Student: What is the starting design, and how does it sit on its target?

Tutor: It is a nanobody against a pentapeptide repeat-containing protein from Aurantimonadaceae, possibly a single domain of it. Every structure and binding effect here is computed, not measured.

Student: The target sequence is: MNFNVRPLAEARPPHEFDFEGAVLRTLDFTGINFTSANLKRTDARKTIFARVNFRNADLTGADLRGADLTGARNLTIEQLQSAVIDETTRLPDYIDRSKLTLAAAG

The starting binder, numbered sequentially along its chain, is: QVKLEESGGGSVQAGGSLRLSCAASGHISSDYLMGWFRQVPGKEREGVARIDTEQDSTWYADSVRDRFTISQDNAKNTVYLQMNSLKLEDTAIYYCTLLDFGRGRGKTLEQVWGQGTQVTVSS

The predicted pose of the binder on its target:
Amino acid sequence: MNFNVRPLAEARPPHEFDFEGAVLRTLDFTGINFTSANLKRTDARKTIFARVNFRNADLTGADLRGADLTGARNLTIEQLQSAVIDETTRLPDYIDRSKLTLAAAG
Amino acid sequence: QVKLEESGGGSVQAGGSLRLSCAASGHISSDYLMGWFRQVPGKEREGVARIDTEQDSTWYADSVRDRFTISQDNAKNTVYLQMNSLKLEDTAIYYCTLLDFGRGRGKTLEQVWGQGTQVTVSS
């Protein structure tokens, strides 16, 4: 284990949130730590997730259309493919949008 | 139902300081997020500072980092925003917000907003 590279903010286990099925539309979660959060089947349309840490979060079936994920950390293609996204979903720079399947592309 | 009561706003010359307070009352779970947003009329609200009251972790907008400090008194369900080295561009209506994480499963979560308090910075 390499202690010299871990930020202090990540040294303690984060609070595990259970929001399955919750309605989060337009809420602002900027900067919150959602490590291991249960976000399955949330209605997160137009929700602000700027700079949120998504490490191991479960986004299966979450509706992220119009959501702002700019600067999100530890977000993976697999997480996004398990969710509902469209061209209005804002993604962090490291996500290659060409690897995502959008229902409207046909 | 949760209510937020802000105080501490006012007018100050550039370089000065103000301290905002926001007290939450009503039924609040142990898991909640409090913070401050600001809005210049005609523009969208922007986040200023946020605190996760359970983990005591903080976040700041880049424009206020190193000048503003958010803190809390958990016994009083109150957060404070210490604003130092104020600039003309800090002039805005400052809103306290609360998001109660409670039992979030299956629920419609709501962000509670205070009335807003005017901060005016002059040269």
């Amino acid at each position: 284990m390499n202690f010299n590279v871990r930020p202090l903010a990540e040294a303690r286990p984060p609070h595990e949130f259970d929001f399955e099925g919750a309605v989060l539309r337009t809420l602002d979660f900027t900067g919150i730590n959602f490590t291991s959060a249960n976000l399955k089947r949330t209605d997160a349309r137009k929700t602000i997730f700027a700079r949120v840490n998504f490490r191991n979060a479960d986004l299966t079936g979450a509706d992220l259309r119009g959501a702002d994920l700019t600067g999100a950390r530890n977000l993976t293609i697999e997480q996004l493919q398990s969710a509902v996204i469209d061209e209005t979903t804002r993604l962090p720079d490291y996500i290659d949008r060409s690897k995502l399947t959008l229902a409207a592309a046909g | 139902q949760v209510k937020l009561e802000e105080s501490g706003g006012g007018s100050v010359q550039a370089g000065g300081s103000l301290r905002l307070s926001c007290a939450a009352s009503g039924h609040i779970s142990s898991d909640y997020l409090m913070g401050w947003f600001r809005q210049v009329p005609g523009k969208e609200r922007e986040g200023v500072a946020r605190i996760d009251t359970e983990q005591d972790s903080t976040w700041y907008a880049d424009s206020v980092r190193d000048r503003f400090t958010i803190s809390q008194d958990n016994a009083k369900n109150t957060v404070y925003l210490q604003m130092n080295s104020l600039k003309l561009e800090d002039t805005a209506i400052y809103y306290c917000t609360l998001l109660d994480f409670g039992r979030g499963r299956g629920k419609t979560l709501e962000q509670v907003w205070g009335q807003g308090t005017q901060v005016t910075v002059s040269s």

Where do they meet?

Tutor: On the target's loops. The binder's Leu33, Leu99, Phe101 and Leu109 cover a hydrophobic patch formed by target Phe17, Phe19, Leu24, Leu27, Phe29 and Ile32. Binder Arg50 pairs with target Asp28, while CDR3 runs along the target's backbone. This design is our first reference.

Student: What consequence does the binder mutation Leu109→Ile have?

Tutor: Predicted binding is about unchanged, so the reference stays. The pose shifts: isoleucine keeps target Phe19 and trades Leu24 for Leu27, but loses the backbone hydrogen bond to Val23. A similar hydrophobic side chain seems tolerated.

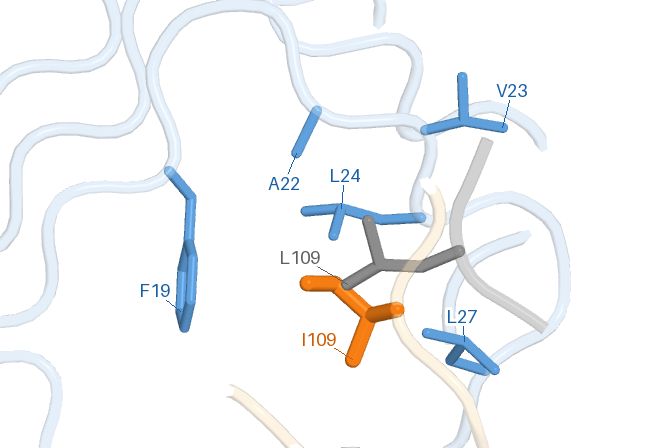
Leu109→Ile near target Phe19, Leu24 and Leu27, with the old side chain gray, the new one orange and the target's residues blue. Dashes in these pictures mark polar contacts in a single prediction; the description keeps to bonds found in a majority of the models.

Student: Does Gln111→Glu sacrifice binding strength?

Tutor: No, predicted strength is roughly preserved, and the reference stands. The hydrogen bond to target Asp28's backbone goes, as glutamate cannot donate one. A new bond between binder Asp31 and target His15 may compensate.

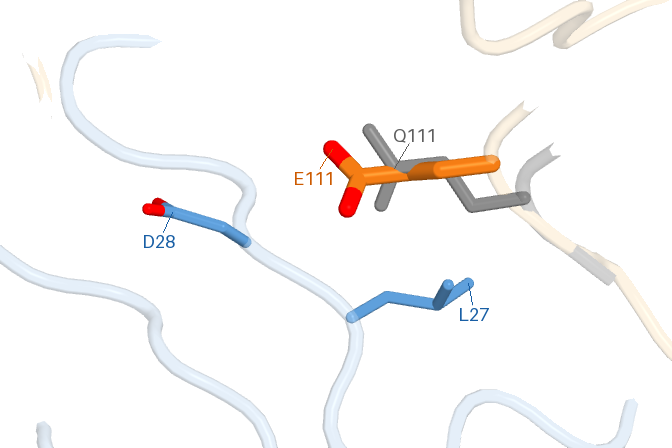
Gln111→Glu beside target Leu27 and Asp28.

Student: Would Arg105→Phe + Leu109→Gly likely compromise the hold?

Tutor: Yes, severely, the prediction says. No reliable pose emerges. Phenylalanine cannot replace arginine's salt bridges to target Asp18 and Glu20, and glycine has no side chain to cover Phe19 and Leu24. Either could be responsible.

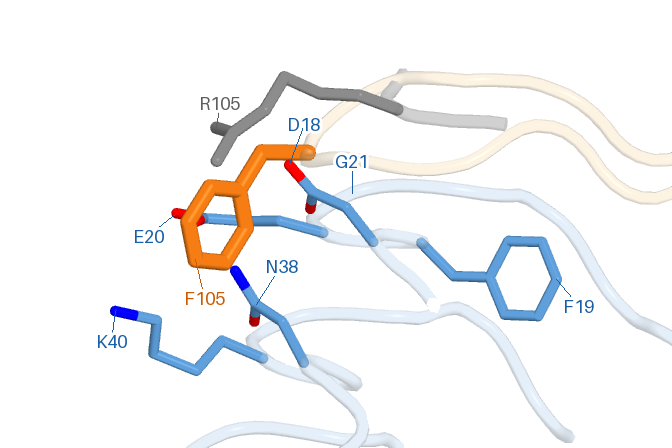
Arg105→Phe, laid onto the earlier pose, near target Asp18 and Glu20.

Student: Say whether Arg105→Lys + Leu109→Gln hurts or helps.

Tutor: It hurts predicted binding and leaves the placement uncertain. Lysine keeps the charge, so suspicion falls on polar glutamine facing target Phe19 and Leu24, though neither mutation is isolated.

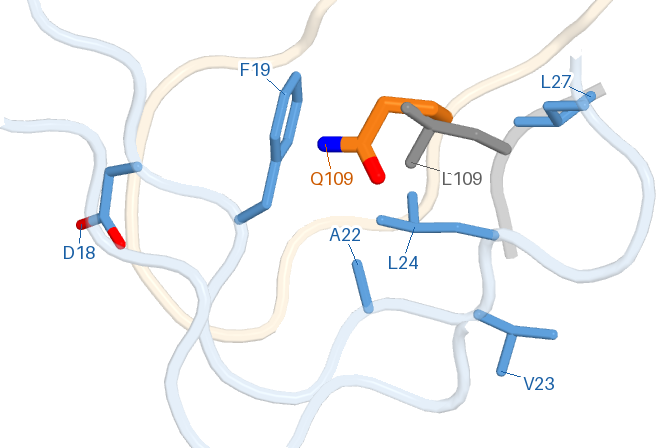
Leu109→Gln, laid onto the earlier pose, near target Phe19 and Leu24.

Student: What follows from Arg50→Tyr + Gln55→Leu?

Tutor: Modelled binding weakens, without a dependable pose. Arginine bonds to the target's backbone at Asp28 and Thr30 and pairs with Asp28's charge, which tyrosine is unlikely to reproduce. Replacing glutamine, beside target Pro14 and His15, may also matter.

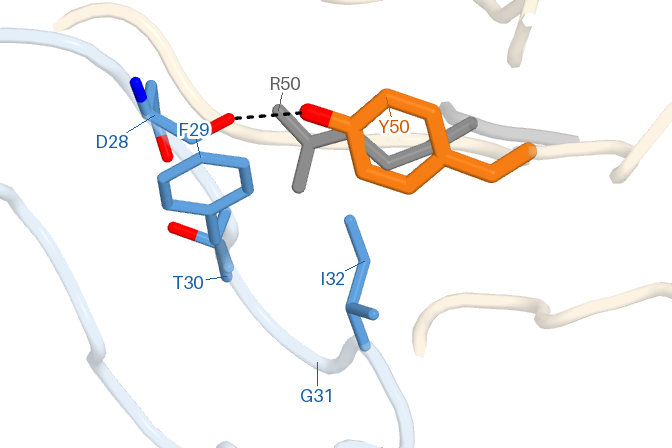
Arg50→Tyr near target Asp28, Thr30 and Ile32.

Student: Does Leu33→Ile + Gly106→Ser cost strength?

Tutor: Yes, predicted strength falls, and the pose is unresolved. Leucine rests on target Ile32, and glycine makes a backbone bond with Glu20. Altered branching or a less flexible loop could disturb these.

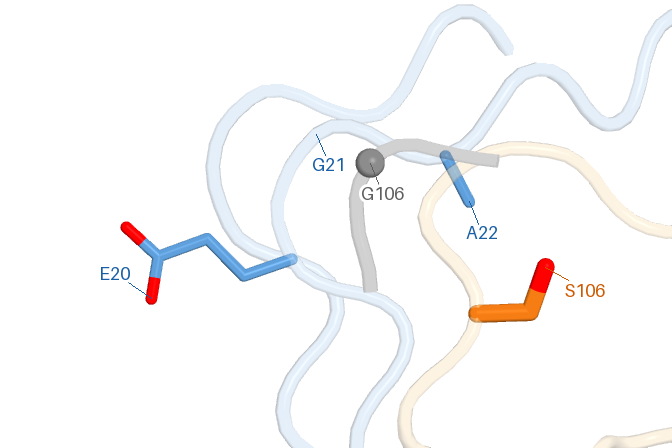
Gly106→Ser, laid onto the earlier pose, near target Glu20, Gly21 and Ala22.

Student: Would Thr53→Ser loosen the hold?

Tutor: Unlikely; the hold is predicted to tighten, making this mutant the reference. Neither side chain touches the target consistently. The pose shifts and binder Asp31 meets target Phe17, so the effect is presumably indirect.

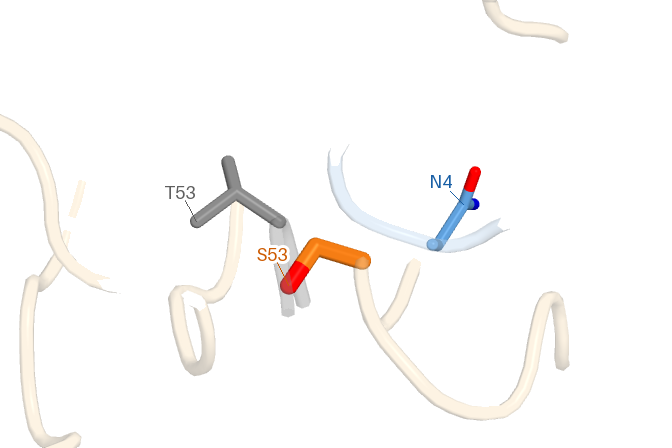
Thr53→Ser with target Asn4.

Student: Does Asp31→Ile + Glu54→Asp + Phe101→Leu + Leu109→Val hurt or help?

Tutor: It hurts computed binding. Ile31 keeps target Phe17 but loses the hydrogen bond to His15. Asp54 bonds to His15 but gives up glutamate's salt bridge with Arg12. Leu101 no longer reaches Ile32, while Val109 retains leucine's partners. Shorter reach may be the problem.

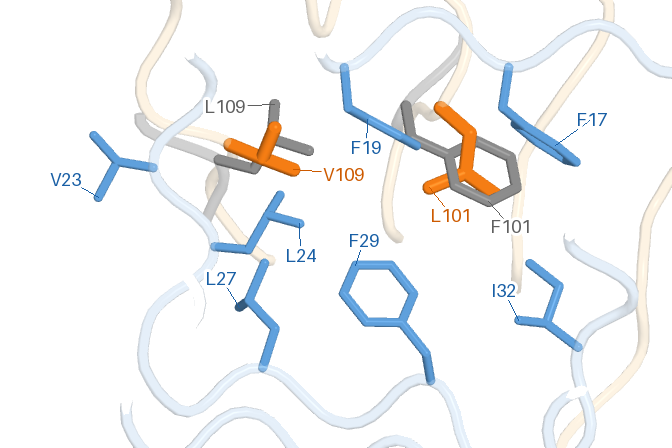
Leu109→Val and Phe101→Leu near target Phe17, Phe19, Leu24 and Ile32.

Student: What consequence does Ser57→Tyr have?

Tutor: Predicted binding becomes weaker. Unlike serine, tyrosine reaches the target, bonding to Gly31's backbone and lying against Asn33. But the pose shifts, and contacts with target Phe17, Leu27 and Asp18 are lost, perhaps outweighing the gain.

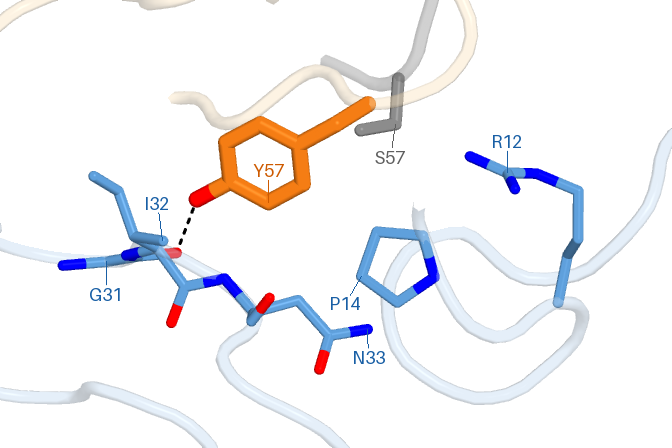
Ser57→Tyr near target Gly31 and Asn33, with the old binder laid onto the new pose.

Student: Does Asp31→Ile + Tyr32→Phe + Ser57→Tyr + Glu110→Ser sacrifice strength?

Tutor: No, predicted strength improves, and this becomes the reference. Ile31 drops the bond to target His15 but offers Phe17 a hydrophobic partner. Tyr57 again meets Gly31 and Asn33, now also Ile32. Positions 32 and 110 make little contact before or after. In the shifted pose, binder Arg50 loses its salt bridge but settles against target Gly31 and Ile32. Since Tyr57 alone is unfavorable, its value seems to depend on its companions, if it contributes at all.

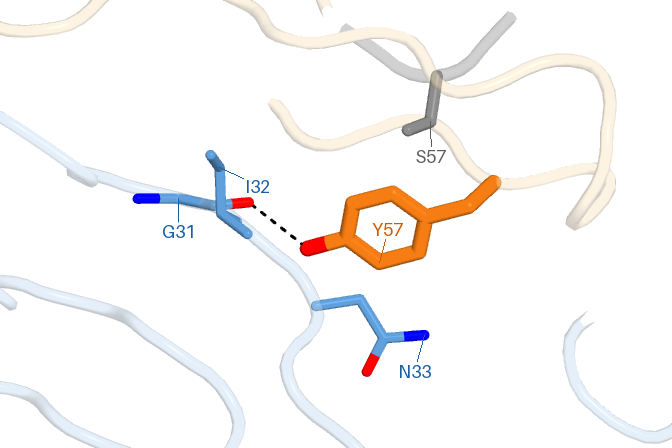
Ser57→Tyr near target Gly31, Ile32 and Asn33.

Student: Would Ile31→Leu + Phe101→Tyr + Gly104→Pro + Leu109→Glu compromise the hold?

Tutor: Very likely; predicted binding drops sharply, with no trustworthy pose. A hydroxyl and a charge replace purely hydrophobic contacts around target Phe19 and Phe29, and proline restricts the loop. All are plausible causes, and Leu31's part is unknown.

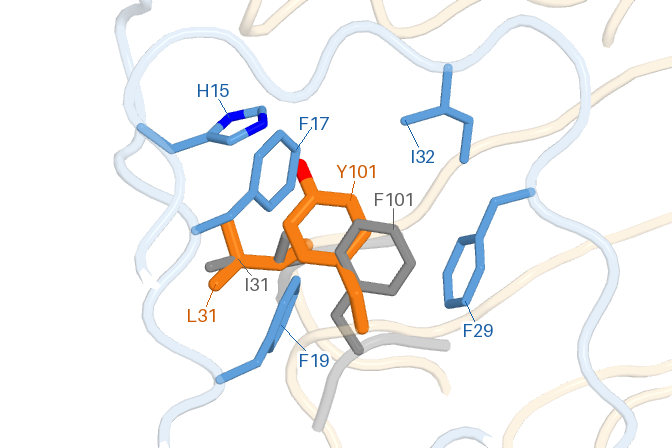
Phe101→Tyr and Ile31→Leu, laid onto the earlier pose, near target Phe17, Phe19 and Phe29.

Student: Say whether Leu33→Phe + Thr108→Asn hurts or helps.

Tutor: It helps predicted binding, and both mutations join the reference. Phe33 keeps leucine's contact with target Ile32 and adds Phe17, while position 108 still has no lasting contact. Binder Leu99 and Phe101 also reach Ile32, and binder Glu44 pairs with target Arg90, though hydrogen bonds to His15 and Asn33 disappear. Fuller hydrophobic packing is a plausible explanation, but neither mutation is tested alone.

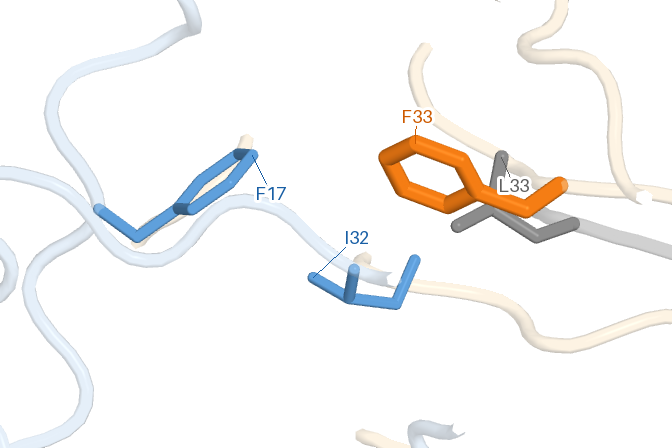
Leu33→Phe near target Phe17 and Ile32.

Student: What does Glu54→Lys + Leu109→Phe do to binding?

Tutor: It is predicted to weaken. Position 54 has no stable contact either way. Phe109 gains target Ala22 but loses Phe29, and binder Leu99 leaves target Ile32. The ring may be too bulky here.

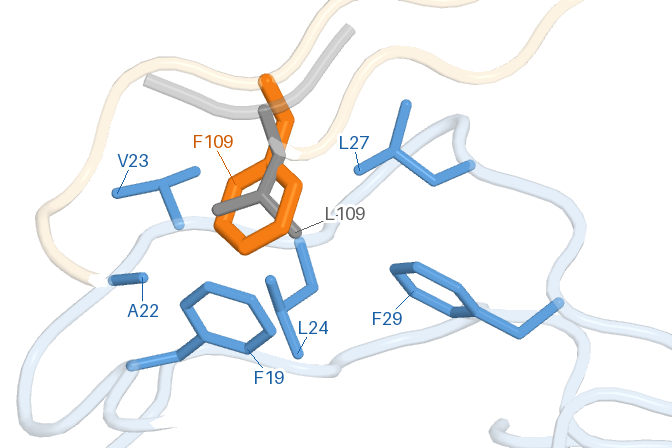
Leu109→Phe near target Phe19, Ala22, Leu24 and Phe29.

Student: Does Thr58→Val + Trp59→Phe + Phe101→Tyr + Gln111→Asn sacrifice strength?

Tutor: Yes, heavily in the prediction, and the pose is undetermined. Thr58 has no regular contact, but smaller residues may miss Trp59's partners, target Thr30, Gly31 and Arg51, and Gln111's partner, Asp28. Tyr101 again brings a hydroxyl to the hydrophobic patch, though blame cannot be assigned.

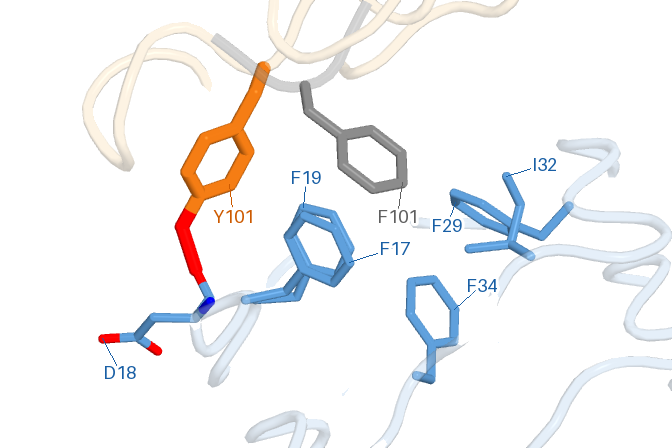
Phe101→Tyr near target Phe17, Phe19, Phe29 and Phe34.

Student: Would Gly106→Asn compromise the hold?

Tutor: Yes, the modelled hold loosens. Glycine's backbone bond, now to target Asp18, vanishes, and asparagine only grazes that region. Binder Lys107 moves from target Gly21 to Glu20. Together with the serine mutant, this suggests the loop prefers glycine's flexibility.

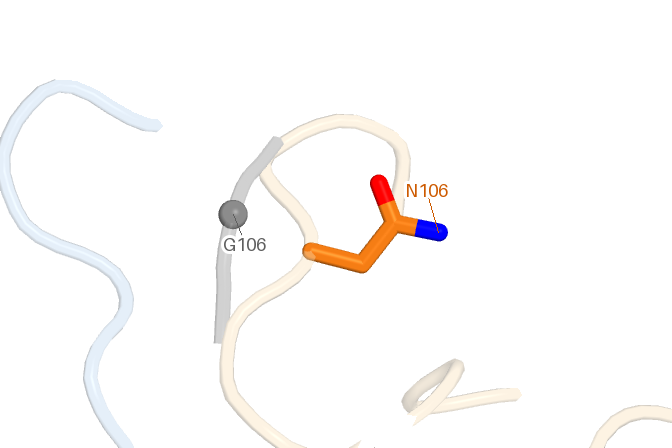
Gly106→Asn, with the old binder laid onto the new pose and no target residue near enough to draw.

Student: Does Leu99→His + Lys107→Arg hurt or help?

Tutor: It greatly hurts predicted binding, and no credible pose remains. Polar histidine replaces a leucine lying against target Phe29 and Ile32. That seems more disruptive than arginine replacing lysine beside Gly21 and Ala22, but this is an inference.

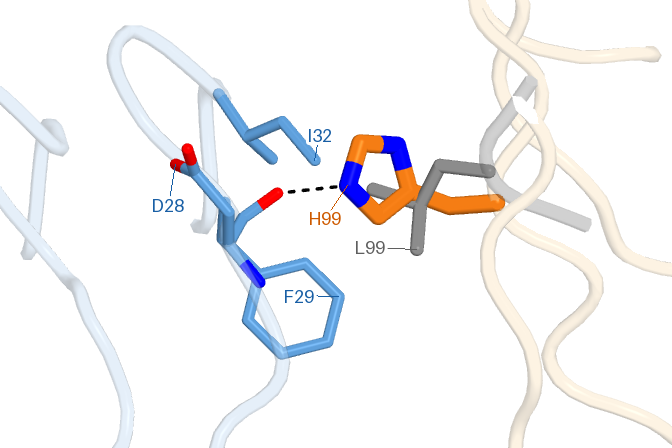
Leu99→His near target Asp28, Phe29 and Ile32.

Student: Which design is best overall?

Tutor: The one carrying Asp31→Ile + Tyr32→Phe + Leu33→Phe + Thr53→Ser + Ser57→Tyr + Thr108→Asn + Glu110→Ser. It is predicted to bind far better than the start, with a confidently modelled interface: QVKLEESGGGSVQAGGSLRLSCAASGHISSIFFMGWFRQVPGKEREGVARIDSEQDYTWYADSVRDRFTISQDNAKNTVYLQMNSLKLEDTAIYYCTLLDFGRGRGKNLSQVWGQGTQVTVSS

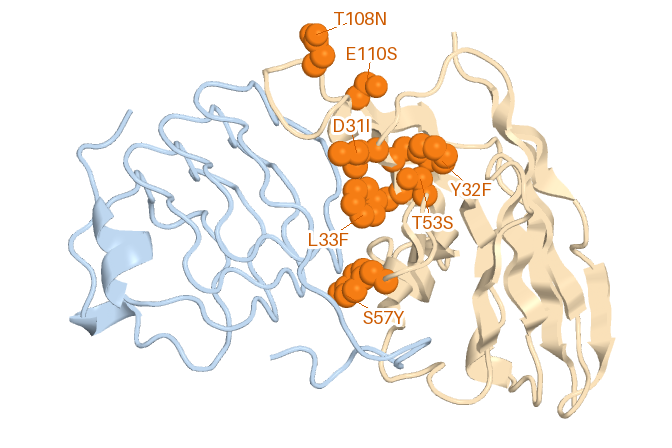
The final complex, with the target pale blue, the binder pale orange and the side chains that differ from the start as orange spheres.

Student: So what does this target want from a binder?

Tutor: The predictions favor hydrophobic cover for its patch around Phe17, Phe19, Phe29 and Ile32: binder Phe33 and Phe101 as rings, with Leu99 and Leu109 as aliphatic partners. At the rim, they favor keeping binder Arg50 and Gln111 as hydrogen-bond donors to the target's backbone, though Gln111 appears replaceable, and Trp59 as a broad ring over target Thr30 and Gly31. Binder position 106 prefers glycine, which lets CDR3 bond to the target's backbone.

They argue against polar or charged side chains at binder 99, 101 and 109, and against much smaller or bulkier ones at 109, although that evidence comes from combined mutations. They also caution against judging a mutation by its own new contacts, as with Tyr57, because the whole pose can move.